Researcher: The surface this antibody Fv covers is a patch of loops, helix and strand on a VCBS domain-containing protein from Aeromonas.

The target sequence, possibly one domain of the protein, is: DESNPTLTETGTLTVTDVDGADEAKFLAGNGVASTGALGSLSITEGGAWSYNVDNSKVQYLGEGETKVETFTVASVDGTTHTVTITITGVNDAALITGTDTGG

The starting Fv is: VH: QVQLVQSGAEVKKPGASVKVSCKASGYTFTDYGMNWMRQAPGQGLEWMGWIRIRYRKPTYADKFQGRVTFTLDTSISTAYMELSRLRSDDTAVYYCARGSGPKTNIHFAKWGQGTLVTVSS VL: DVVMTQSPLSLPVTLGQPASISCRSSQSLLKKNGANYLHWYLQKPGQSPQLLIYLALFQAWGVPDRFSGSGSGTDFTLKISRVEAEDVGVYYCMQSIQDPYTFGQGTKLEIK

Co-folded model of the target and the binder:
């Protein structure tokens, strides 16, 4: 028995449209999750994001099975950006990876 | 941690001026604009304008144009709001609030504690 | 000026029950970038306003999941799924699509 920890993944989202580099920041807060998301995502003004999910919620994933969740965040100019989280079952555990897809 | 600390309460007579300070800490002062709001006793919030600190560019709500001035001392990360020709209906709590970026202004995530200005004869 | 109208202005709620606050603007708050420039603040008794929801939908840092925003254009709603004692205060919507930025009249939420 491992405890039922919160699984965490982190990353950094950057604004790829940097013509106004002094505006290349995010609005801090929680991302808006896709329907059926099991975890949550938060982001800082610098673009550092943190995804968390209860391990118990993802243990149903068999080896190699995946669950994809997306989170929308906003940059200072009001445009939106998406972080895509993929949860992959591995034996009795899950592997979480995150990628950004610009808005 | 981000903090905005405002100067203390003031009591003024009609016709006078008041200058409220807002000292910022915990972030790069020039990376965000500063907004000013007021709230009369028992009333809602009223936006007075803002200043783009990096560019030293104030914008005043029309209602306050000609009576309000926003100034800065960047060496001590402090913004100031001065309201002149005070009237009794200027009695309010005045708030500073940090904007969202150096030239864009979307929302106010961090607010000062407020400064009560009382204008009475 | 963009006029912001909230309803109700007084909202007594039983602890643990949901609450819903409406905000309507005299003009569309939707910009070309697809975002609605509508924000919600809570002013607890004796405190400064604190940001709850920005751009109609996004929870500010540290805001509990029980707060959610919805709406687009001119009609917006703040929902609290289960009211707690700490939610008491006055709720304001604000538009920032054009100068001057304007607030609704406020909705006072009380526990009955």

How do they meet?

Modeller: Numbering is sequential along each chain; binder residues carry VH or VL, and the rest are the target's. VH faces a charged area made of Asp22, Glu23, Lys25 and Glu45. VL covers the loop from Leu27 to Val32, and both chains reach the stretch from Thr72 to Gly78. The structures and the direction of every binding change come from computation, with no measurement to confirm them.

Researcher: What does VH Arg98Asn, at the base of CDR-H3, do?

Modeller: Predicted binding is about the same. Arginine forms a salt bridge with Glu45, whereas the shorter, neutral asparagine has no steady contact. The bridge from VH Asp31 to Lys25 also goes, so neither pairing seems essential. The starting design remains the current lead.

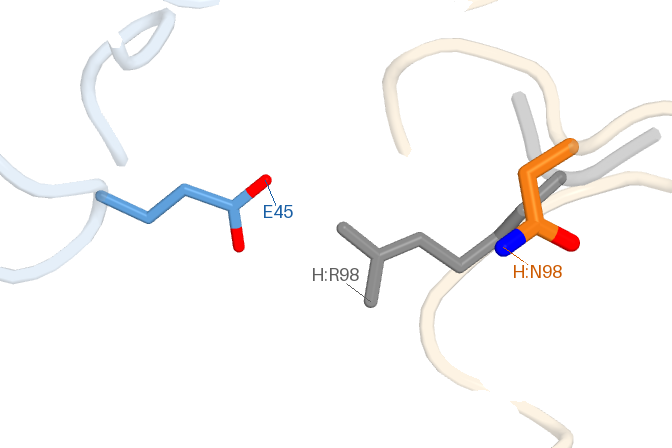
VH Arg98Asn beside target Glu45, with the old side chain gray, the new one orange and the target blue. These views use one predicted model apiece and draw its polar contacts as dashes; the text goes by what most predictions agree on, which may be fewer bonds.

Researcher: And VL Trp61Lys, in CDR-L2?

Modeller: This mutant has weaker predicted binding and is dropped. Tryptophan lies across Ala28, Gly29 and Ser42 through Thr44. A narrow, charged lysine probably covers that surface poorly, though its placement is uncertain.

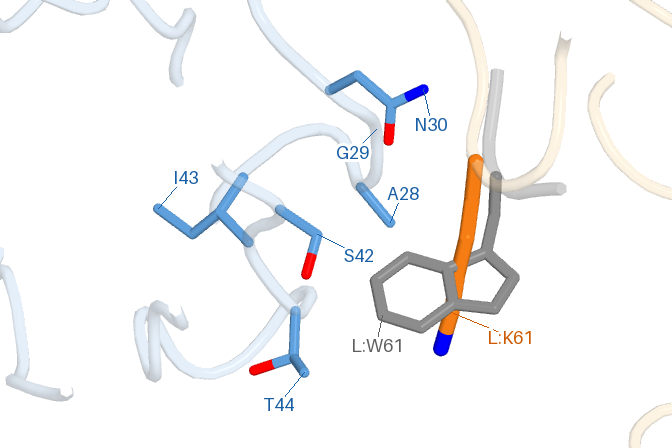
VL Trp61Lys near target Ala28 to Asn30 and Ser42 to Thr44.

Researcher: What about VH Pro102Asn and Ile106Asn in CDR-H3, with VL Gln59Asn in CDR-L2?

Modeller: Together they weaken predicted binding. In the current lead, the proline rests on Asp22 and Glu23, the isoleucine meets Leu27 and Val76, and the glutamine hydrogen-bonds to Asn30. The mutant cannot be placed reliably. Putting a polar amide against hydrophobic Leu27 and Val76 may be costly, but no swap is isolated.

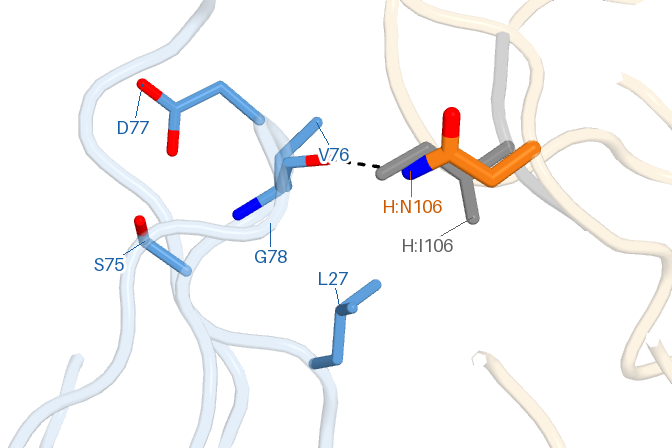
VH Ile106Asn near target Leu27 and Val76.

Researcher: How does VH Arg98Lys fare with VL Leu57Val and Gln59Pro in CDR-L2?

Modeller: Binding is predicted to be weaker. The original residues bridge to Glu45, graze Val32 and bond to Asn30, respectively; the new arrangement is unresolved. Proline lacks both a backbone NH and glutamine's amide, so it could disrupt the pairing with Asn30, although the other swaps may contribute.

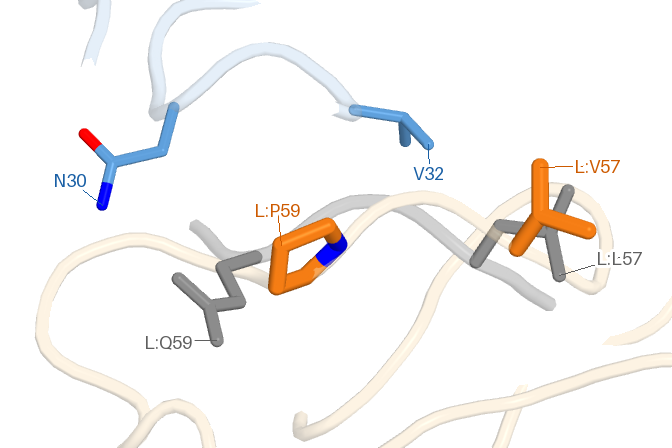
VL Gln59Pro and Leu57Val with target Asn30 and Val32.

Researcher: Take VH Gly101Arg in CDR-H3 with VL Tyr54Val in the framework.

Modeller: That pair gives weaker predicted binding, so the start stays. The glycine only skims Glu23 and Val76, while the tyrosine lies against Leu27 and Ala28 and hydrogen-bonds to their backbone. Arginine might crowd the interface, and valine has no hydroxyl, but there is no dependable structure to settle the cause.

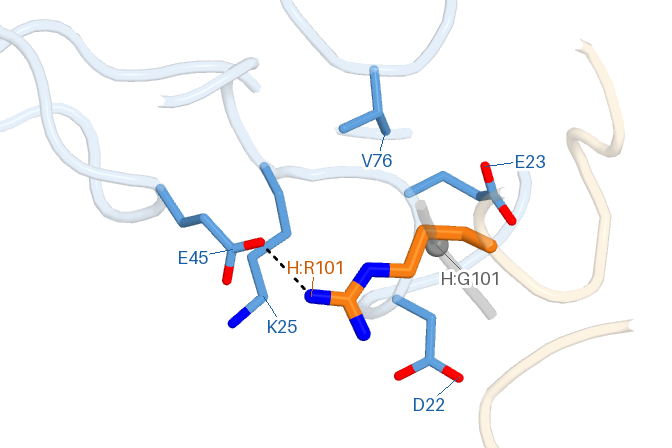
VH Gly101Arg among target Asp22, Glu23, Lys25, Glu45 and Val76.

Researcher: What happens with VL Ala35Ser, in CDR-L1?

Modeller: Predicted binding is stronger, and this becomes the current lead. Alanine scarcely reaches Gly78, whereas serine hydrogen-bonds to its backbone. Glycine has no side chain to shield its backbone, which plausibly makes a small hydroxyl a good partner.

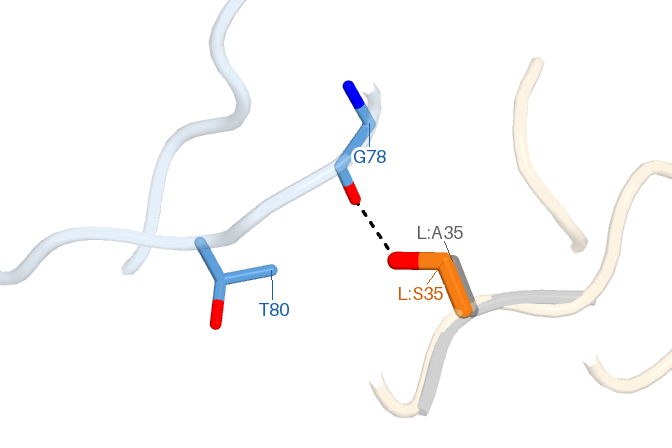
VL Ala35Ser beside target Gly78 and Thr80.

Researcher: And VL Leu57Ile on that background?

Modeller: It leaves predicted binding essentially unchanged and is not kept. Isoleucine settles against Val32, which leucine only brushes, while VH Thr104 loses its packing against Val76. The gain and loss may offset each other.

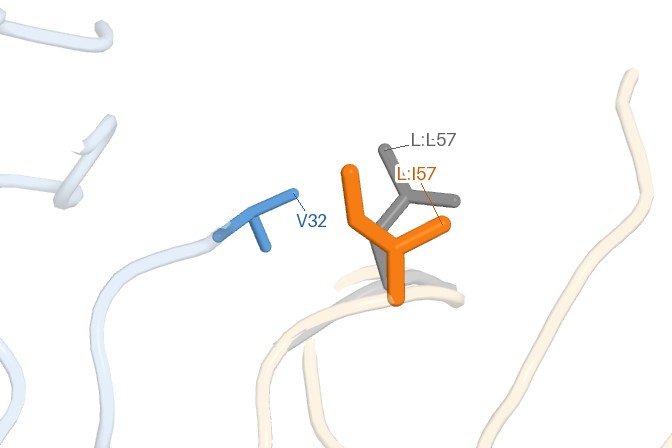
VL Leu57Ile beside target Val32.

Researcher: What does VL Ser35Glu give?

Modeller: Weaker predicted binding, so serine stays. Glutamate loses the bond to Gly78 and makes only glancing contact with it and Thr80. VL Tyr54 also lets go of Ala28, although CDR-L2 gains contacts with Gly31. A long carboxylate, unable to donate a hydrogen bond, seems a poor substitute for the hydroxyl.

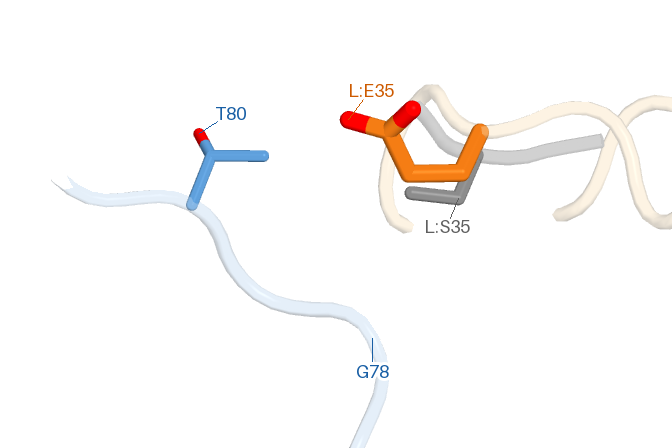
VL Ser35Glu beside target Gly78 and Thr80.

Researcher: How about VL Tyr54Leu alone?

Modeller: Predicted binding is far weaker. Leucine is hydrophobic but has neither the ring that covers Leu27 and Ala28 nor a hydroxyl for their backbone. The mutant's geometry is uncertain, yet this single swap suggests that the framework tyrosine is a major support of the interface.

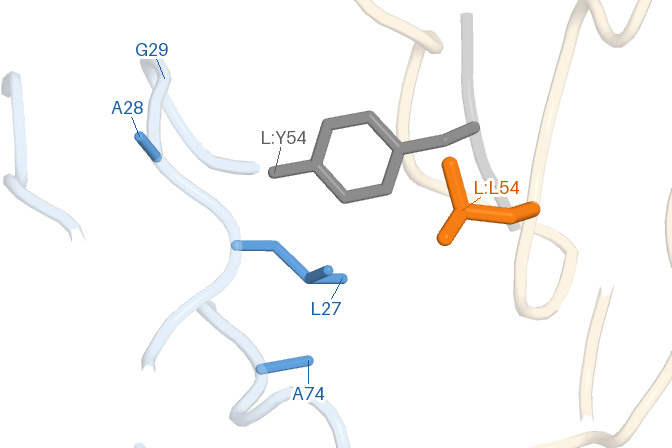
VL Tyr54Leu with target Leu27, Ala28, Gly29 and Ala74.

Researcher: And VH Thr104Ser, in CDR-H3?

Modeller: There is no appreciable change in predicted binding, and threonine stays. In the current lead it packs against Val76; serine, lacking the methyl, instead bonds to Glu23 through backbone and side chain. VH Lys103 gains a salt bridge with Asp22. It looks like an even trade of packing for polar contacts.

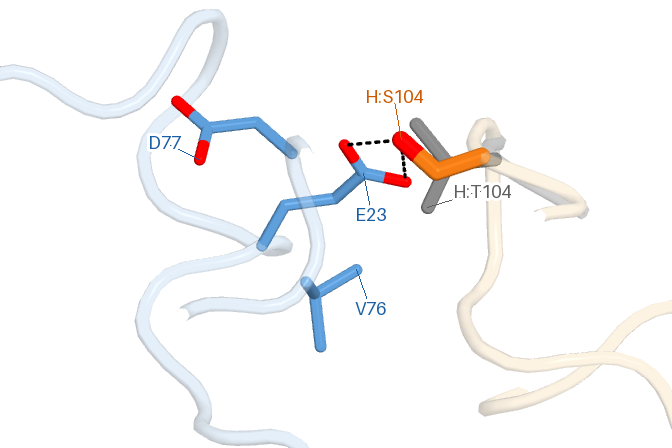
VH Thr104Ser near target Glu23, Val76 and Asp77.

Researcher: Suppose VH Pro102Trp comes with VL Ser35Asn.

Modeller: Then predicted binding weakens. Asparagine keeps the Gly78 bond. Tryptophan packs against Glu23 and Lys25 rather than Asp22 and Glu23, and its backbone bonds to Glu23. However, the salt bridges from VH Asp31 to Lys25 and VH Arg54 to Asp22 disappear, as does VL Tyr54's packing on Ala28. Those losses may outweigh the gains, and either swap could be responsible.

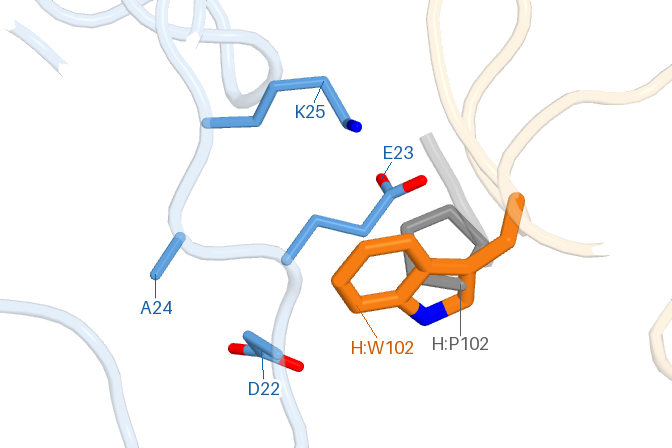
VH Pro102Trp beside target Asp22 to Lys25.

Researcher: What about VH Pro102Gly by itself?

Modeller: Stronger predicted binding makes this the current lead. Glycine gives up proline's packing but forms a backbone hydrogen bond to Glu23. VH Lys103 gains a salt bridge with Asp19, and CDR-H1 packs against Asp22 and Lys25, though VH Thr104 leaves Val76. Removing the proline ring frees an NH and may let the loop fit the target's helix better.

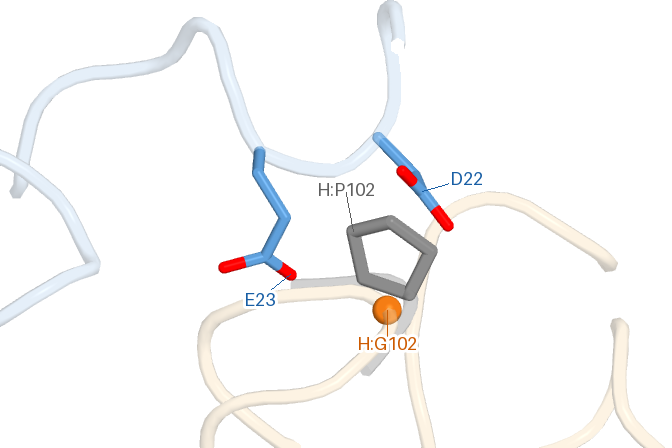
VH Pro102Gly beside target Asp22 and Glu23.

Researcher: And VH Gly102Trp with His107Val, also in CDR-H3?

Modeller: The pair is predicted to bind more strongly, and both carry forward. Tryptophan retains the backbone bond to Glu23 and adds packing there, while valine touches Leu27 as histidine does. Packing grows along Asp77 to Thr79, although VH Tyr55 loses its bond to Asp22. A nonpolar valine may suit Leu27 better, but the credit cannot be divided.

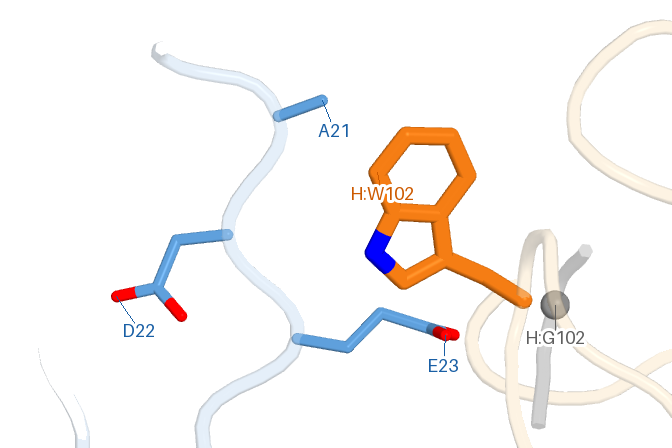
VH Gly102Trp beside target Ala21, Asp22 and Glu23.

Researcher: What of VH Ser100Leu and Lys103Arg in CDR-H3, plus VL Lys32Thr in CDR-L1?

Modeller: That mutant's predicted binding is far weaker. Leucine keeps serine's contact with Val76 and reaches Leu27, which VH Val107 loses. Arginine holds Glu23 but lacks the salt bridge that lysine makes with Asp17 in the current lead. The VH Asp31 bridge to Lys25 goes too. Neither residue at VL 32 has a steady contact, so crowding near Leu27 and lost charge pairing are plausible causes, though unproven.

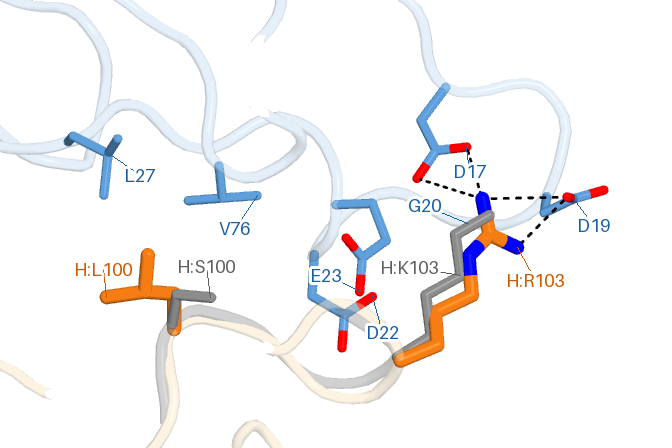
VH Lys103Arg and Ser100Leu with target Asp17, Asp19, Glu23, Leu27 and Val76.

Researcher: How do VH Gly99Ser and Trp102Arg do together?

Modeller: They make predicted binding weaker, and neither is kept. VH 99, in CDR-H3, has no lasting target contact either way. Arginine trades tryptophan's packing on Glu23 for packing and a salt bridge at Asp22, while VH Asp31 loses its bridge to Lys25. The new charge pair may not repay those losses, or serine may constrain the loop.

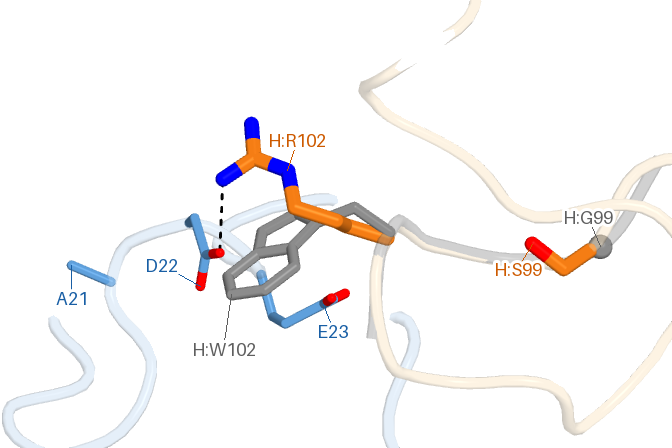
VH Trp102Arg and Gly99Ser with target Ala21, Asp22 and Glu23.

Researcher: Consider VH Tyr32Asn in CDR-H1, VH Trp102Gly and VL Trp61Thr.

Modeller: Predicted binding comes out stronger, and all three join the current lead. Asparagine hydrogen-bonds to Lys25, replacing tyrosine's packing there and its bond to Glu45. Glycine keeps the Glu23 bond and pairs backbone to backbone with Asp22. Threonine exchanges tryptophan's broad packing for a bond to the Gly29 backbone. VH Asp31 now holds Lys25 through its own backbone instead of a salt bridge. Smaller residues may allow closer hydrogen bonding, but their separate effects are unknown.

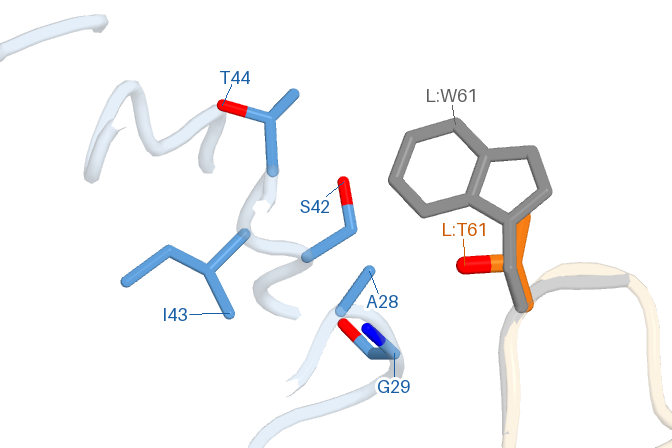
VL Trp61Thr near target Ala28, Gly29 and Ser42 to Thr44.

Researcher: What about VH Gly102His with VL Tyr37Leu in CDR-L1 and VL Leu55Val in CDR-L2?

Modeller: The prediction is far weaker binding. Histidine adds hydrogen bonds and packing at Asp22 and Glu23, but CDR-H1 loses its hydrogen bonds to Lys25. The tyrosine bonds to the Asp77 backbone and covers Asp77 and Gly78, whereas its replacement has no stable contact. Valine at VL 55 hardly reaches Leu27 and Gly78, where leucine packs. Thinning this VL patch may explain much of the loss, though histidine could share the blame.

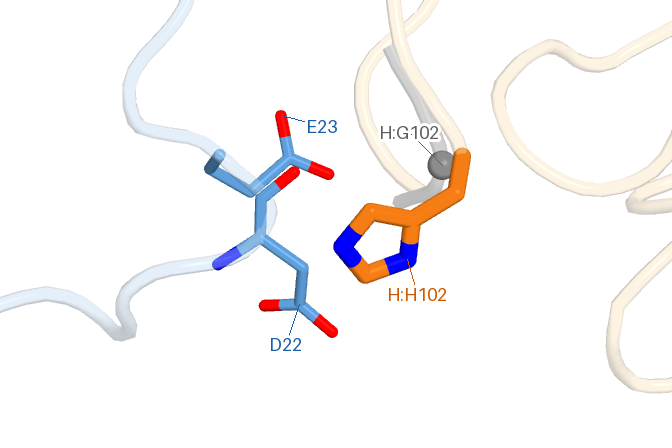
VH Gly102His beside target Asp22 and Glu23.

Researcher: And VH Gly102Lys alone?

Modeller: Predicted binding is weaker, so glycine stays. Lysine forms a salt bridge with Asp22 and keeps the Glu23 bond, but loses the backbone pairing with Asp22. VH Asp31 and Asn32 lose their hydrogen bonds to Lys25, although VH Asp31 regains its bridge. That hydrogen-bond network appears to be worth more than added charge pairs.

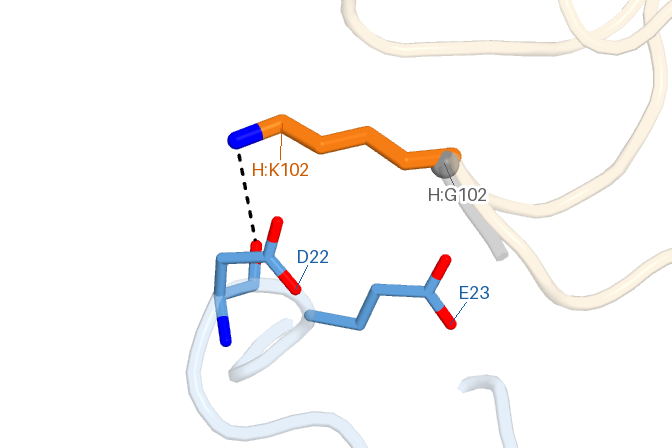
VH Gly102Lys beside target Asp22 and Glu23.

Researcher: Which design ranks best overall?

Modeller: The one carrying VH Tyr32Asn, Pro102Gly and His107Val with VL Ala35Ser and Trp61Thr. Its predicted binding is far stronger than the start's, and its interface is modelled with confidence.

Its sequence is: VH: QVQLVQSGAEVKKPGASVKVSCKASGYTFTDNGMNWMRQAPGQGLEWMGWIRIRYRKPTYADKFQGRVTFTLDTSISTAYMELSRLRSDDTAVYYCARGSGGKTNIVFAKWGQGTLVTVSS VL: DVVMTQSPLSLPVTLGQPASISCRSSQSLLKKNGSNYLHWYLQKPGQSPQLLIYLALFQATGVPDRFSGSGSGTDFTLKISRVEAEDVGVYYCMQSIQDPYTFGQGTKLEIK

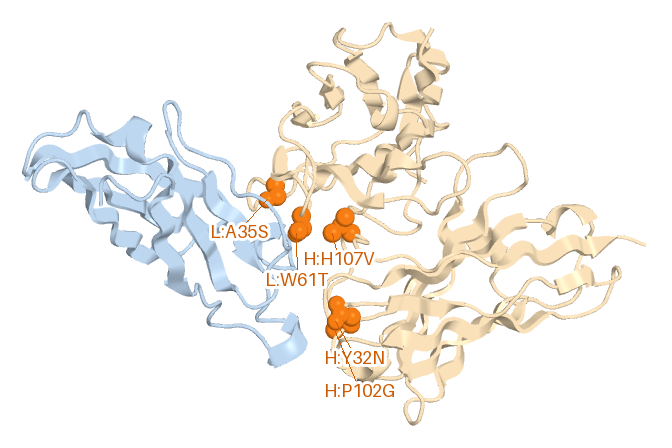
The whole final complex, with the target pale blue, the binder pale orange and side chains that differ from the start as orange spheres.

Researcher: So what does this target want from a binder?

Modeller: The predictions favor hydrogen bonds to its exposed backbone, supported by packing around Leu27 and Val76. In VL, that means tyrosine at 54 for Leu27 and Ala28, and a small hydroxyl at 35 for Gly78. VL Tyr37, Leu55, Gln59 and Thr61 also look useful, as do VH Asn32 and the nonpolar VH Ile106 and Val107, although their evidence comes from combined swaps.

At VH 102, facing Asp22 and Glu23, glycine is favored over proline and lysine, while tryptophan appears in both a gain and a loss. VH 98, VH 104 and VL 57 tolerate the single swaps tried. The predictions argue against replacing the VL interface tyrosines with aliphatic residues, putting glutamate at VL 35 or lysine at VL 61, and adding positive charge at VH 102 merely because the target is acidic there.